# Fitting a helical minibinder to a beetle MD-2-related protein

How can a small protein grip a surface that mixes acidic side chains, aromatic rings and exposed loop backbone? Polar groups must give up water to meet a partner, and the rings between them have shapes of their own to accommodate. This is the problem posed by a site on the MD-2-related lipid-recognition domain-containing protein of Dendroctonus ponderosae.

Target: MFAHWKVVLCLVFVQASPGYSNELFDFIECGGDPVQSVTIDDCSAVPCTFQFGRTYHVQIKPEYINPEVDNAPISLGILQYGAYFEQNVTVNNPCVFGCPITTRLEYPEFDLHFNVSSRLVQLPSIMRIESSYLNGGTSSVGFCIEMDTTITN

Starting binder, 68 residues with two helices: MSSSSPSSLSAAQLLRAYRRLAANYAERFRRKAEALASGGDPEEVLEEMRRIRDRFERKVEKLLARLQ

This is the structural model for those sequences.
């Protein structure tokens, strides 16, 4: 006599599509909202190594964005000798659903590219990435992360 | 163009990453404990703490999967 209802749920490892980057865990949150995930192309572990003149792709997902946010500009810089050296950033539209953001967004994705300036010194350094949430002429720290990095030729 | 799968971490890299991850999540738990002490709804705060715990566990699983 067989009385059975058998549902065996095996956790099946589903491979991500090509181009999926390694998630980074070793970063400091320096203000604003919690950050869910960070990936940087060509970096599998902090400290990341960046070469002069090369462009790198960064994906950052804060856990949420609360309304109201008119715009969310991003600053990326390298800290060396106690000074902040802002890098040129090309942003692929950081307002996920267009600005203004009028409803709470969960896990919005910020995509940016930055180019490493040859004016930097080859040193162990800190990279800071910060977004400011703008609303009606006021500004607040949206998110902020810092991670160890090394700049090389 | 990218040919990499998730690469493995050395024990030292994993330990650094775990310490940072744990510190970030400890701060999230601390903030929720303060909300309860300030008169927050206990049922809501406990549910938020459970979500933070679940998220932390998933992150730790991802991190440990990178160990050789």
């Amino acid at each position: 006599m067989f009385a059975h209802w058998k549902v065996v749920l095996c956790l099946v490892f589903v491979q991500a599509s090509p181009g999926y980057s390694n998630e980074l865990f070793d970063f400091i949150e320096c203000g604003g909202d919690p950050v869910q995930s960070v990936t940087i192309d060509d970096c599998s572990a902090v400290p990341c190594t960046f070469q002069f003149g090369r462009t790198y792709h960064v994906q950052i997902k804060p856990e949420y964005i609360n309304p109201e946010v008119d715009n969310a500009p991003i600053s990326l810089g390298i800290l060396q000798y106690g000074a902040y050296f802002e890098q040129n950033v090309t942003v692929n539209n950081p307002c996920v659903f267009g600005c203004p953001i009028t409803t709470r967004l969960e896990y919005p994705e910020f995509d940016l590219h930055f180019n490493v300036s040859s004016r930097l010194v080859q040193l162990p350094s800190i990279m800071r990435i910060e977004s400011s949430y703008l609303n009606g002429g006021t500004s607040s720290v949206g998110f902020c992360i810092e991670m160890d990095t090394t700049i090389t030729n | 163009m990218s040919s990499s799968s998730p690469s493995s971490l050395s024990a030292a890299q994993l330990l650094r990453a775990y310490r940072r991850l744990a510190a970030n999540y400890a701060e999230r738990f601390r903030r929720k404990a303060e909300a309860l002490a300030s008169g927050g709804d206990p049922e809501e705060v406990l549910e938020e703490m459970r979500r933070i715990r679940d998220r932390f566990e998933r992150k730790v699983e991802k991190l440990l999967a990178r160990l050789q």

Structures and outcomes alike are computed rather than measured, so every verdict on binding rests on a predicted interface. Each candidate is made from, and compared with, the best design so far, called the parent. Its substitutions are carried forward only where stated.

## 1. S4→G and L63→E

Problem: What do S4→G in the opening loop and L63→E in helix 2 do?

Solution: The modelled interface deteriorates sharply, and no reliable pose emerges. S4 only grazes target Y20, whereas L63 rests against target F25. A carboxylate beside that ring, near acidic target E23, is the likelier cause, though the substitutions are not separated.

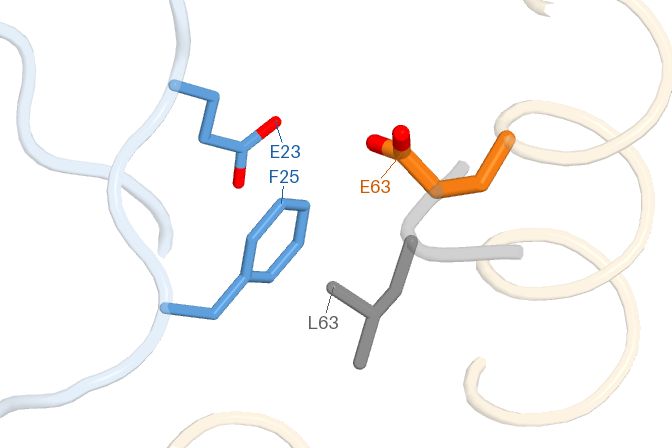
L63→E overlaid on the parent's pose, with the old side chain gray, the new one orange, and target E23 and F25 blue. These views use one predicted model apiece and draw its polar contacts as dashes; the text counts only contacts that most of the models share.

## 2. L21→P and L63→F

Problem: How does the binder take L21→P in helix 1 together with L63→F?

Solution: The calculation strongly disfavors the pair. Both leucines touch target F25 in the parent, while the candidate cannot be placed with confidence. Proline lacks the backbone NH that a helix uses, and phenylalanine may fit poorly in leucine's space.

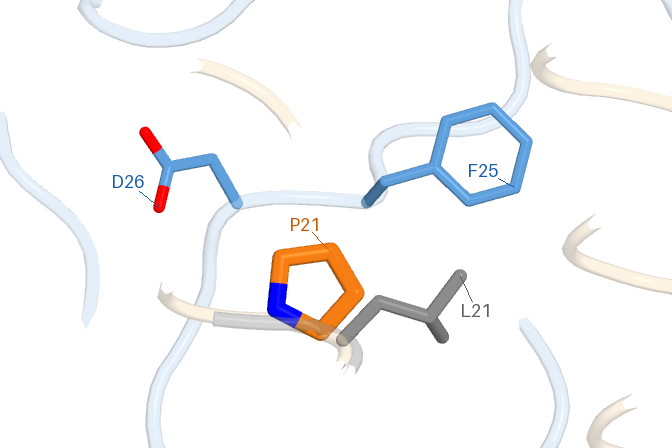
L21→P beside target F25 and D26.

## 3. S2→Y and A17→Y

Problem: What follows from two tyrosines, S2→Y in the loop and A17→Y in helix 1?

Solution: They are computed to be highly unfavorable, leaving the pose uncertain. S2 has no lasting contact, but A17 just reaches target F25 and D26, where there may be too little room for a ring.

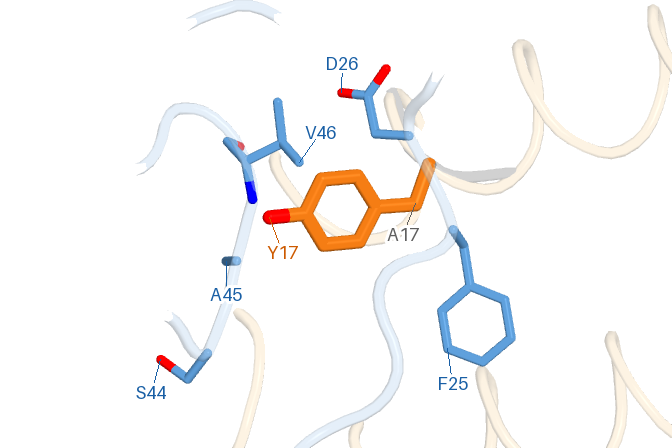
A17→Y overlaid on the parent's pose, near target F25, D26 and A45.

## 4. A17→S and R66→N

Problem: What if A17→S accompanies R66→N near the end of helix 2?

Solution: The modelled interface deteriorates greatly, with no dependable pose. R66 lies against target N22 and hydrogen-bonds to the backbone of target E23 and S44, a span probably beyond asparagine. Serine at 17 also brings a hydroxyl near target F25.

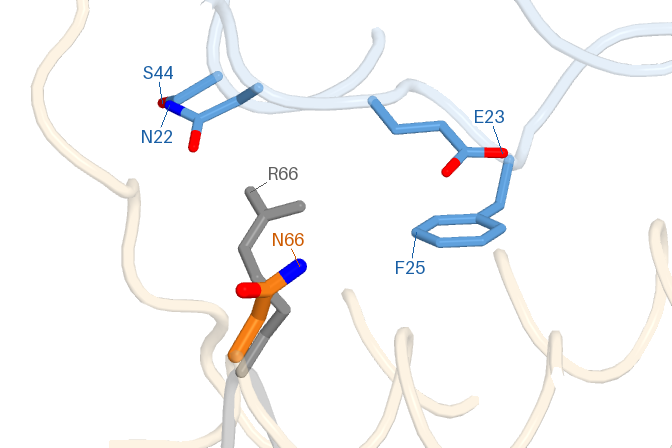
R66→N overlaid on the parent's pose, with target N22, E23 and S44.

## 5. S5→A and N24→L

Problem: How do two nonpolar replacements fare, S5→A in the loop and N24→L in helix 1?

Solution: They are disfavored by the calculation, and the placement becomes unclear. S5 merely brushes target N22, but N24 hydrogen-bonds to the backbone of target F27 and touches target E29. Leucine is similar in size, yet its side chain cannot form that bond.

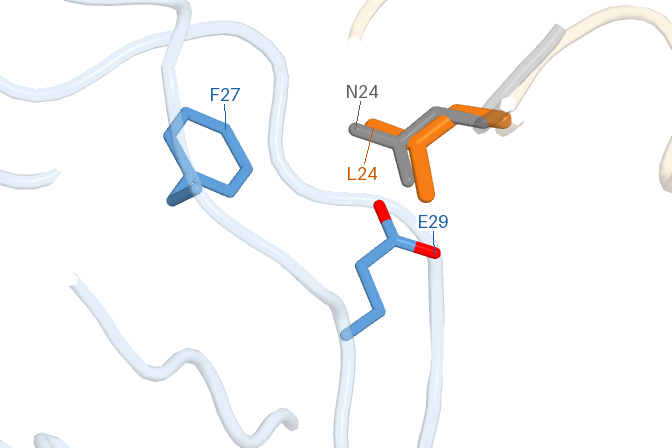
N24→L next to target F27 and E29.

## 6. L63→I and R66→L

Problem: What happens when helix 2 receives L63→I and R66→L?

Solution: The computed result is very unfavorable and gives no trustworthy pose. Leucine cannot reproduce R66's hydrogen bonds to the backbone of target E23 and S44. Isoleucine branches closer to the main chain than L63 does and may meet target F25 differently.

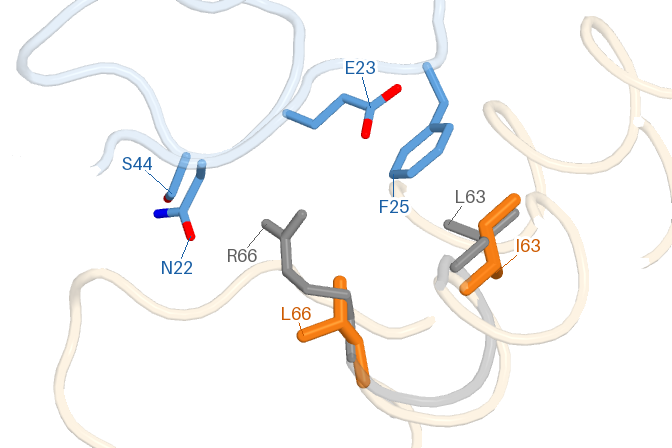
R66→L and L63→I overlaid on the parent's pose, facing target E23, F25 and S44.

## 7. S7→Q and L21→A

Problem: What comes of lengthening a loop residue, S7→Q, while trimming a helical one, L21→A?

Solution: The modelled interface deteriorates, and the pose is unresolved. In the parent, S7 hydrogen-bonds to target N22 and S44, and L21 leans on target F25. Glutamine may upset the loop's spacing, while alanine offers the ring less nonpolar surface.

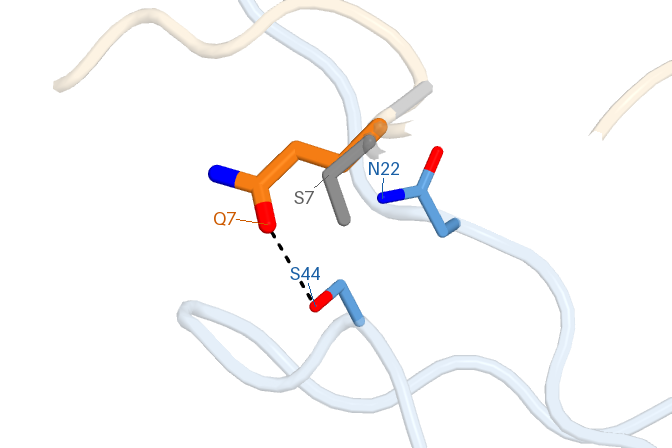
S7→Q near target N22 and S44.

## 8. S5→N, S7→E and R16→K

Problem: How do the loop substitutions S5→N and S7→E combine with R16→K in helix 1?

Solution: The modelled interface is about as good as before, so the parent stays. In a shifted pose, K16 keeps arginine's salt bridges to target D26 and D148, suggesting that either cation serves here. E7 rests on target S21 in place of serine's hydrogen bonds, and N5 has no stable partner.

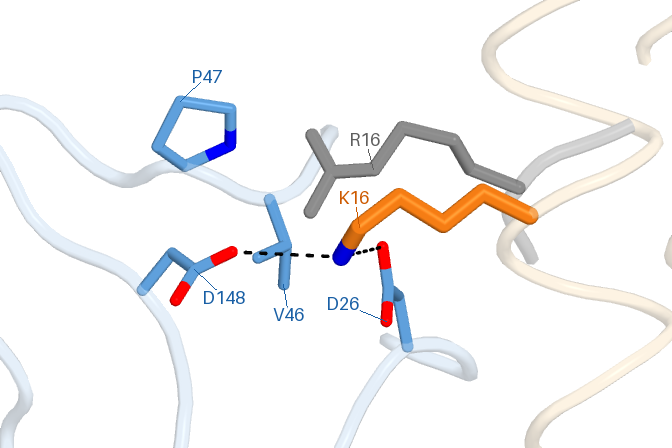
R16→K with target D26 and D148.

## 9. L63→I and R66→S

Problem: What if L63→I is paired with the small, polar R66→S?

Solution: This candidate is heavily disfavored by the calculation and has no clear pose. Serine can hydrogen-bond, but it probably cannot span the backbone of target E23 and S44 as arginine does. Isoleucine beside target F25, shared with candidate 6, could also be responsible.

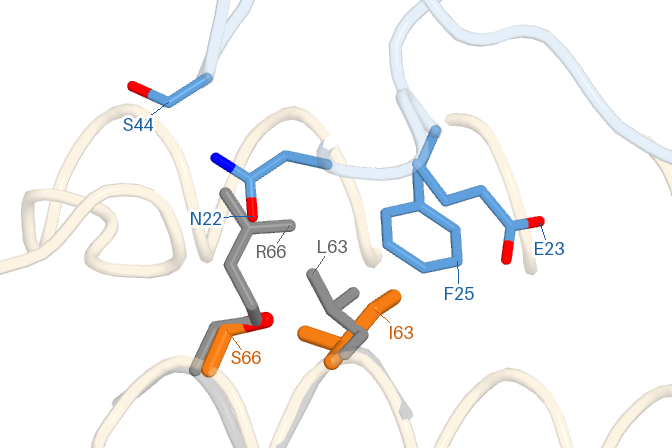
R66→S and L63→I overlaid on the parent's pose, near target E23, F25 and S44.

## 10. R51→V, R55→S and K62→R

Problem: What is the effect of R51→V, R55→S and K62→R along helix 2?

Solution: The modelled interface improves, and this candidate becomes the parent. R62 retains lysine's salt bridge to target E23 and its contact with target F25. S55 gives up a salt bridge to target E63, and position 51 has no steady contact before or after. The pose shifts, and binder N24 gains a hydrogen bond to the backbone of target E29. That reseating may explain the gain, which cannot be assigned to one substitution.

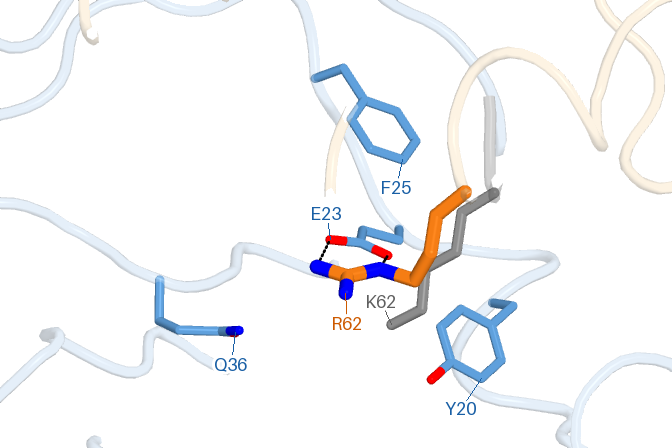
K62→R among target Y20, E23, F25 and Q36.

## 11. L21→E and R58→Q

Problem: How does the binder respond to L21→E in helix 1 and R58→Q in helix 2?

Solution: The pair is computed to be severely unfavorable, with no convincing pose. In this parent, L21 only skims target F25 and R58 only skims target Y107, so lost contacts explain little. A new negative charge near the ring, on an acidic surface, may matter more.

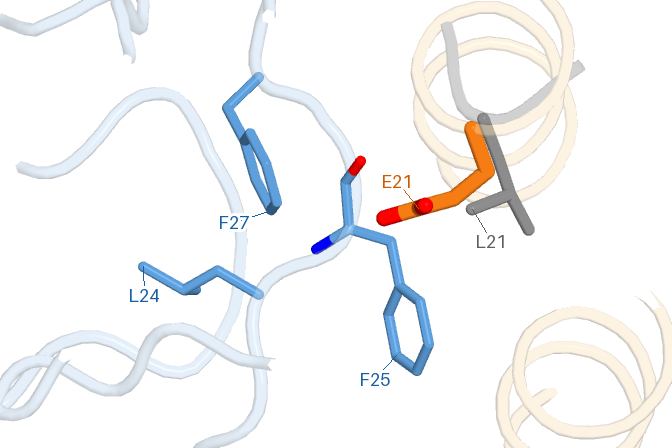
L21→E overlaid on the parent's pose, beside target L24, F25 and F27.

## 12. P6→F, Q13→K and K59→L

Problem: What results from P6→F in the loop, Q13→K in helix 1 and K59→L in helix 2?

Solution: The modelled interface deteriorates steeply, and the binder sits in a different pose. K59 forms a salt bridge to target E23, touches target F25 and hydrogen-bonds to the backbone of target Q36. L59 instead lies against target M147 and D148. Position 13 moves its glancing contact from target A45 to G32, and position 6 stays unengaged. Losing lysine's charged tip plausibly removes an anchor.

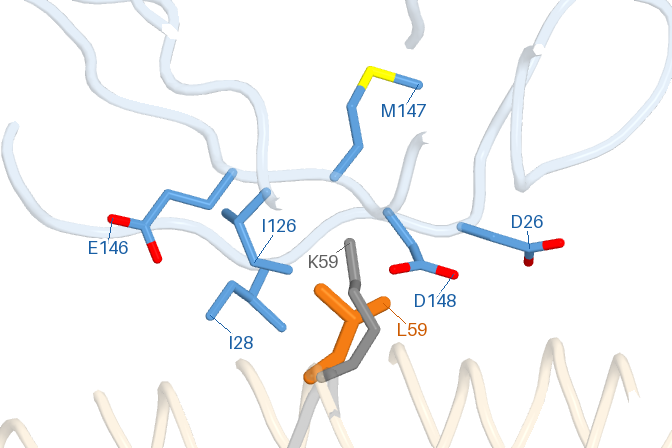
K59→L with the parent overlaid on the new pose, near target M147 and D148.

## 13. E47→A and I52→H

Problem: What do E47→A and I52→H, earlier in helix 2, bring?

Solution: The calculation favors them, and both are carried forward. Neither old residue steadily touches the target, but H52 now sets its ring against target P34. Binder N24 gains contact with target I28, while binder L9 loses its packing with target A45. Binder R28 trades its bonds to target V35 and E63 for the backbone of target G32 and D33. A47 stays unengaged, although removing an acid may ease repulsion.

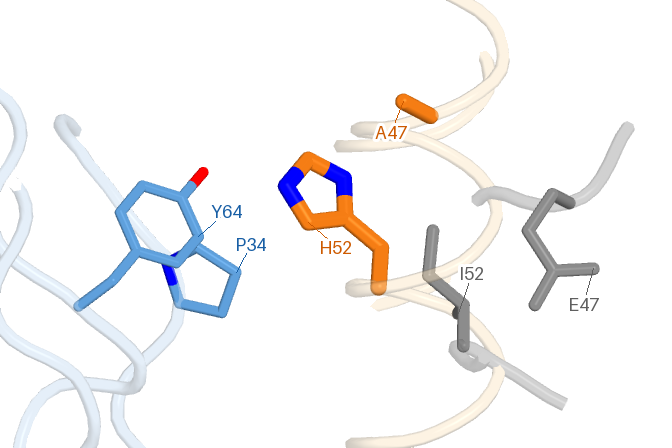
I52→H and E47→A, shown with target P34 and Y64.

## 14. S55→R, K59→N and R62→K

Problem: What if two reversions, S55→R and R62→K, join K59→N?

Solution: The combination is computed to be unfavorable. R55 gains salt bridges to target E63 and E106 and a hydrogen bond to target Y107. However, N59 loses the salt bridge to target E29 and the backbone bond to target V35 that K59 makes in this parent. K62 drops a backbone bond to target Q36, and binder N24 loses contacts as the pose shifts. These losses seem to outweigh the new ion pairs.

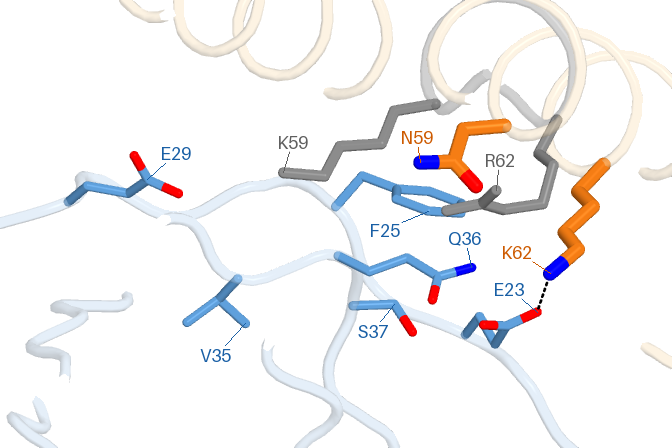
R62→K and K59→N near target E23, F25, E29, V35 and Q36.

## 15. R20→Y and L63→F

Problem: How does an aromatic substitution in each helix, R20→Y and L63→F, turn out?

Solution: It is strongly disfavored by the calculation. Y20 still lies along target D26, F27 and I28 but cannot keep the salt bridge to D26. F63 still meets target F25, though the pose shifts, binder A17 loses its packing on that ring and binder R28 its bond to target G32. Both lost charge and added bulk may contribute.

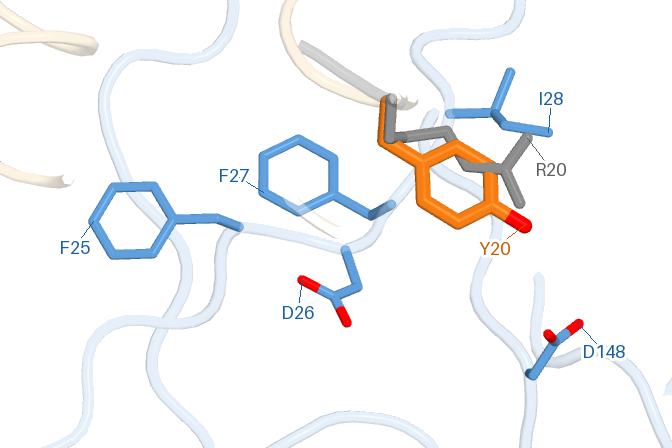
R20→Y against target D26, F27 and I28.

## 16. R20→L and R66→Y

Problem: What happens when two arginines are exchanged through R20→L and R66→Y?

Solution: The modelled interface deteriorates drastically, and no firm pose remains. Leucine cannot form R20's ion pair with target D26, and tyrosine is unlikely to bridge the backbone of target E23 and S44 as R66 does.

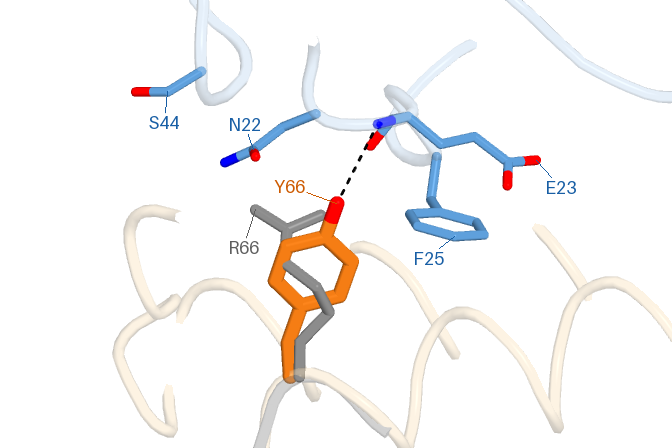
R66→Y near target N22, E23 and S44.

## 17. L9→V and R20→K

Problem: How do two conservative substitutions fare, L9→V in the loop and R20→K in helix 1?

Solution: The calculation disfavors them. K20 still touches target D26, F27 and I28, but the salt bridge to D26 disappears despite the retained charge. Arginine's reach and forked tip may therefore matter. V9 also loses leucine's faint contact with target S44 and A45.

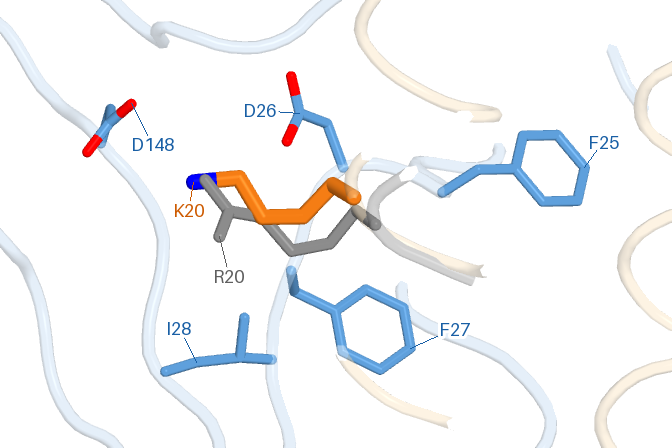
R20→K alongside target D26, F27 and I28.

## 18. E27→R and K32→D

Problem: What do opposite charge reversals in helix 1, E27→R and K32→D, produce?

Solution: They are computed to be favorable and pass into the parent. Previously unengaged, position 27 now lightly touches target I28 and E29, where a cation plausibly suits better than an acid. Position 32 still has no regular partner. Elsewhere, binder E48 gains a salt bridge to target R104 and binder H52 a hydrogen bond to target Y64, while binder R28 loses its bond to target D33. The benefit may be partly indirect.

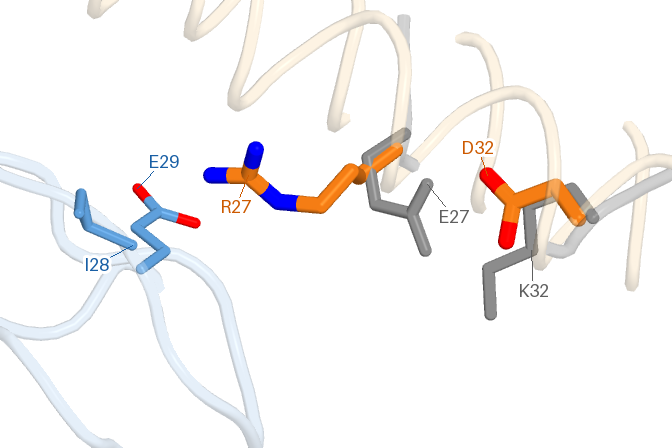
E27→R and K32→D with the parent overlaid on the new pose, shown with target I28 and E29.

## 19. F29→M and E48→D

Problem: What changes with F29→M in helix 1 and E48→D in helix 2?

Solution: The modelled interface deteriorates. D48 loses the salt bridge to target R104 and only brushes target Y64, whose hydrogen bond with binder H52 also disappears. Aspartate, one methylene shorter, probably lacks the reach. Binder position 29 has no steady target contact either way, but could affect the fold.

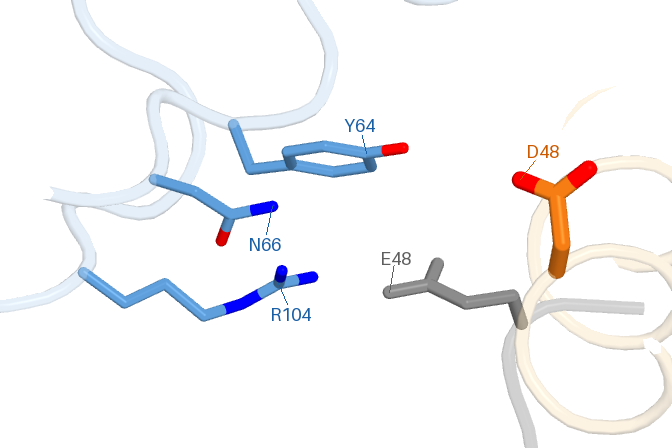
E48→D near target Y64, N66 and R104.

## The resulting design

Candidate 18 is the overall best, with a confidently modelled interface that is far more favorable than the starting one. It carries E27→R, K32→D, E47→A, R51→V, I52→H, R55→S and K62→R.

Final binder: MSSSSPSSLSAAQLLRAYRRLAANYARRFRRDAEALASGGDPEEVLAEMRVHRDSFERKVERLLARLQ

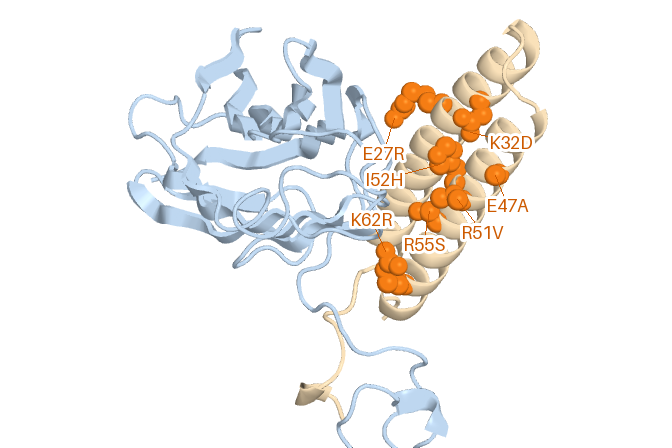
The final complex, with the target pale blue, the binder pale orange and the side chains that differ from the start as orange spheres.

## What does this target want from a binder?

The predictions favor long, positive side chains facing the target's acids. Binder R16 and R20 pair with target D26, binder R28 and K59 with target E29, binder R58 with target E63, and binder R62 with target E23. Lysine appears acceptable at 16, while arginine is preferred at 20. Hydrogen bonds to exposed target backbone are also favored, notably from binder N24 and R66.

Around target F25, the models favor a small A17 and leucines at 21 and 63. Toward the start of helix 2, they favor histidine at 52 against target P34 and Y64, and a glutamate at 48 long enough to reach target R104. Serine appears sufficient at 55.

The predictions argue against acids or bulky rings beside target F25, proline within helix 1, and removal of the polar tips at 20, 24, 59 and 66. Because every candidate combines substitutions, each of these preferences is an inference.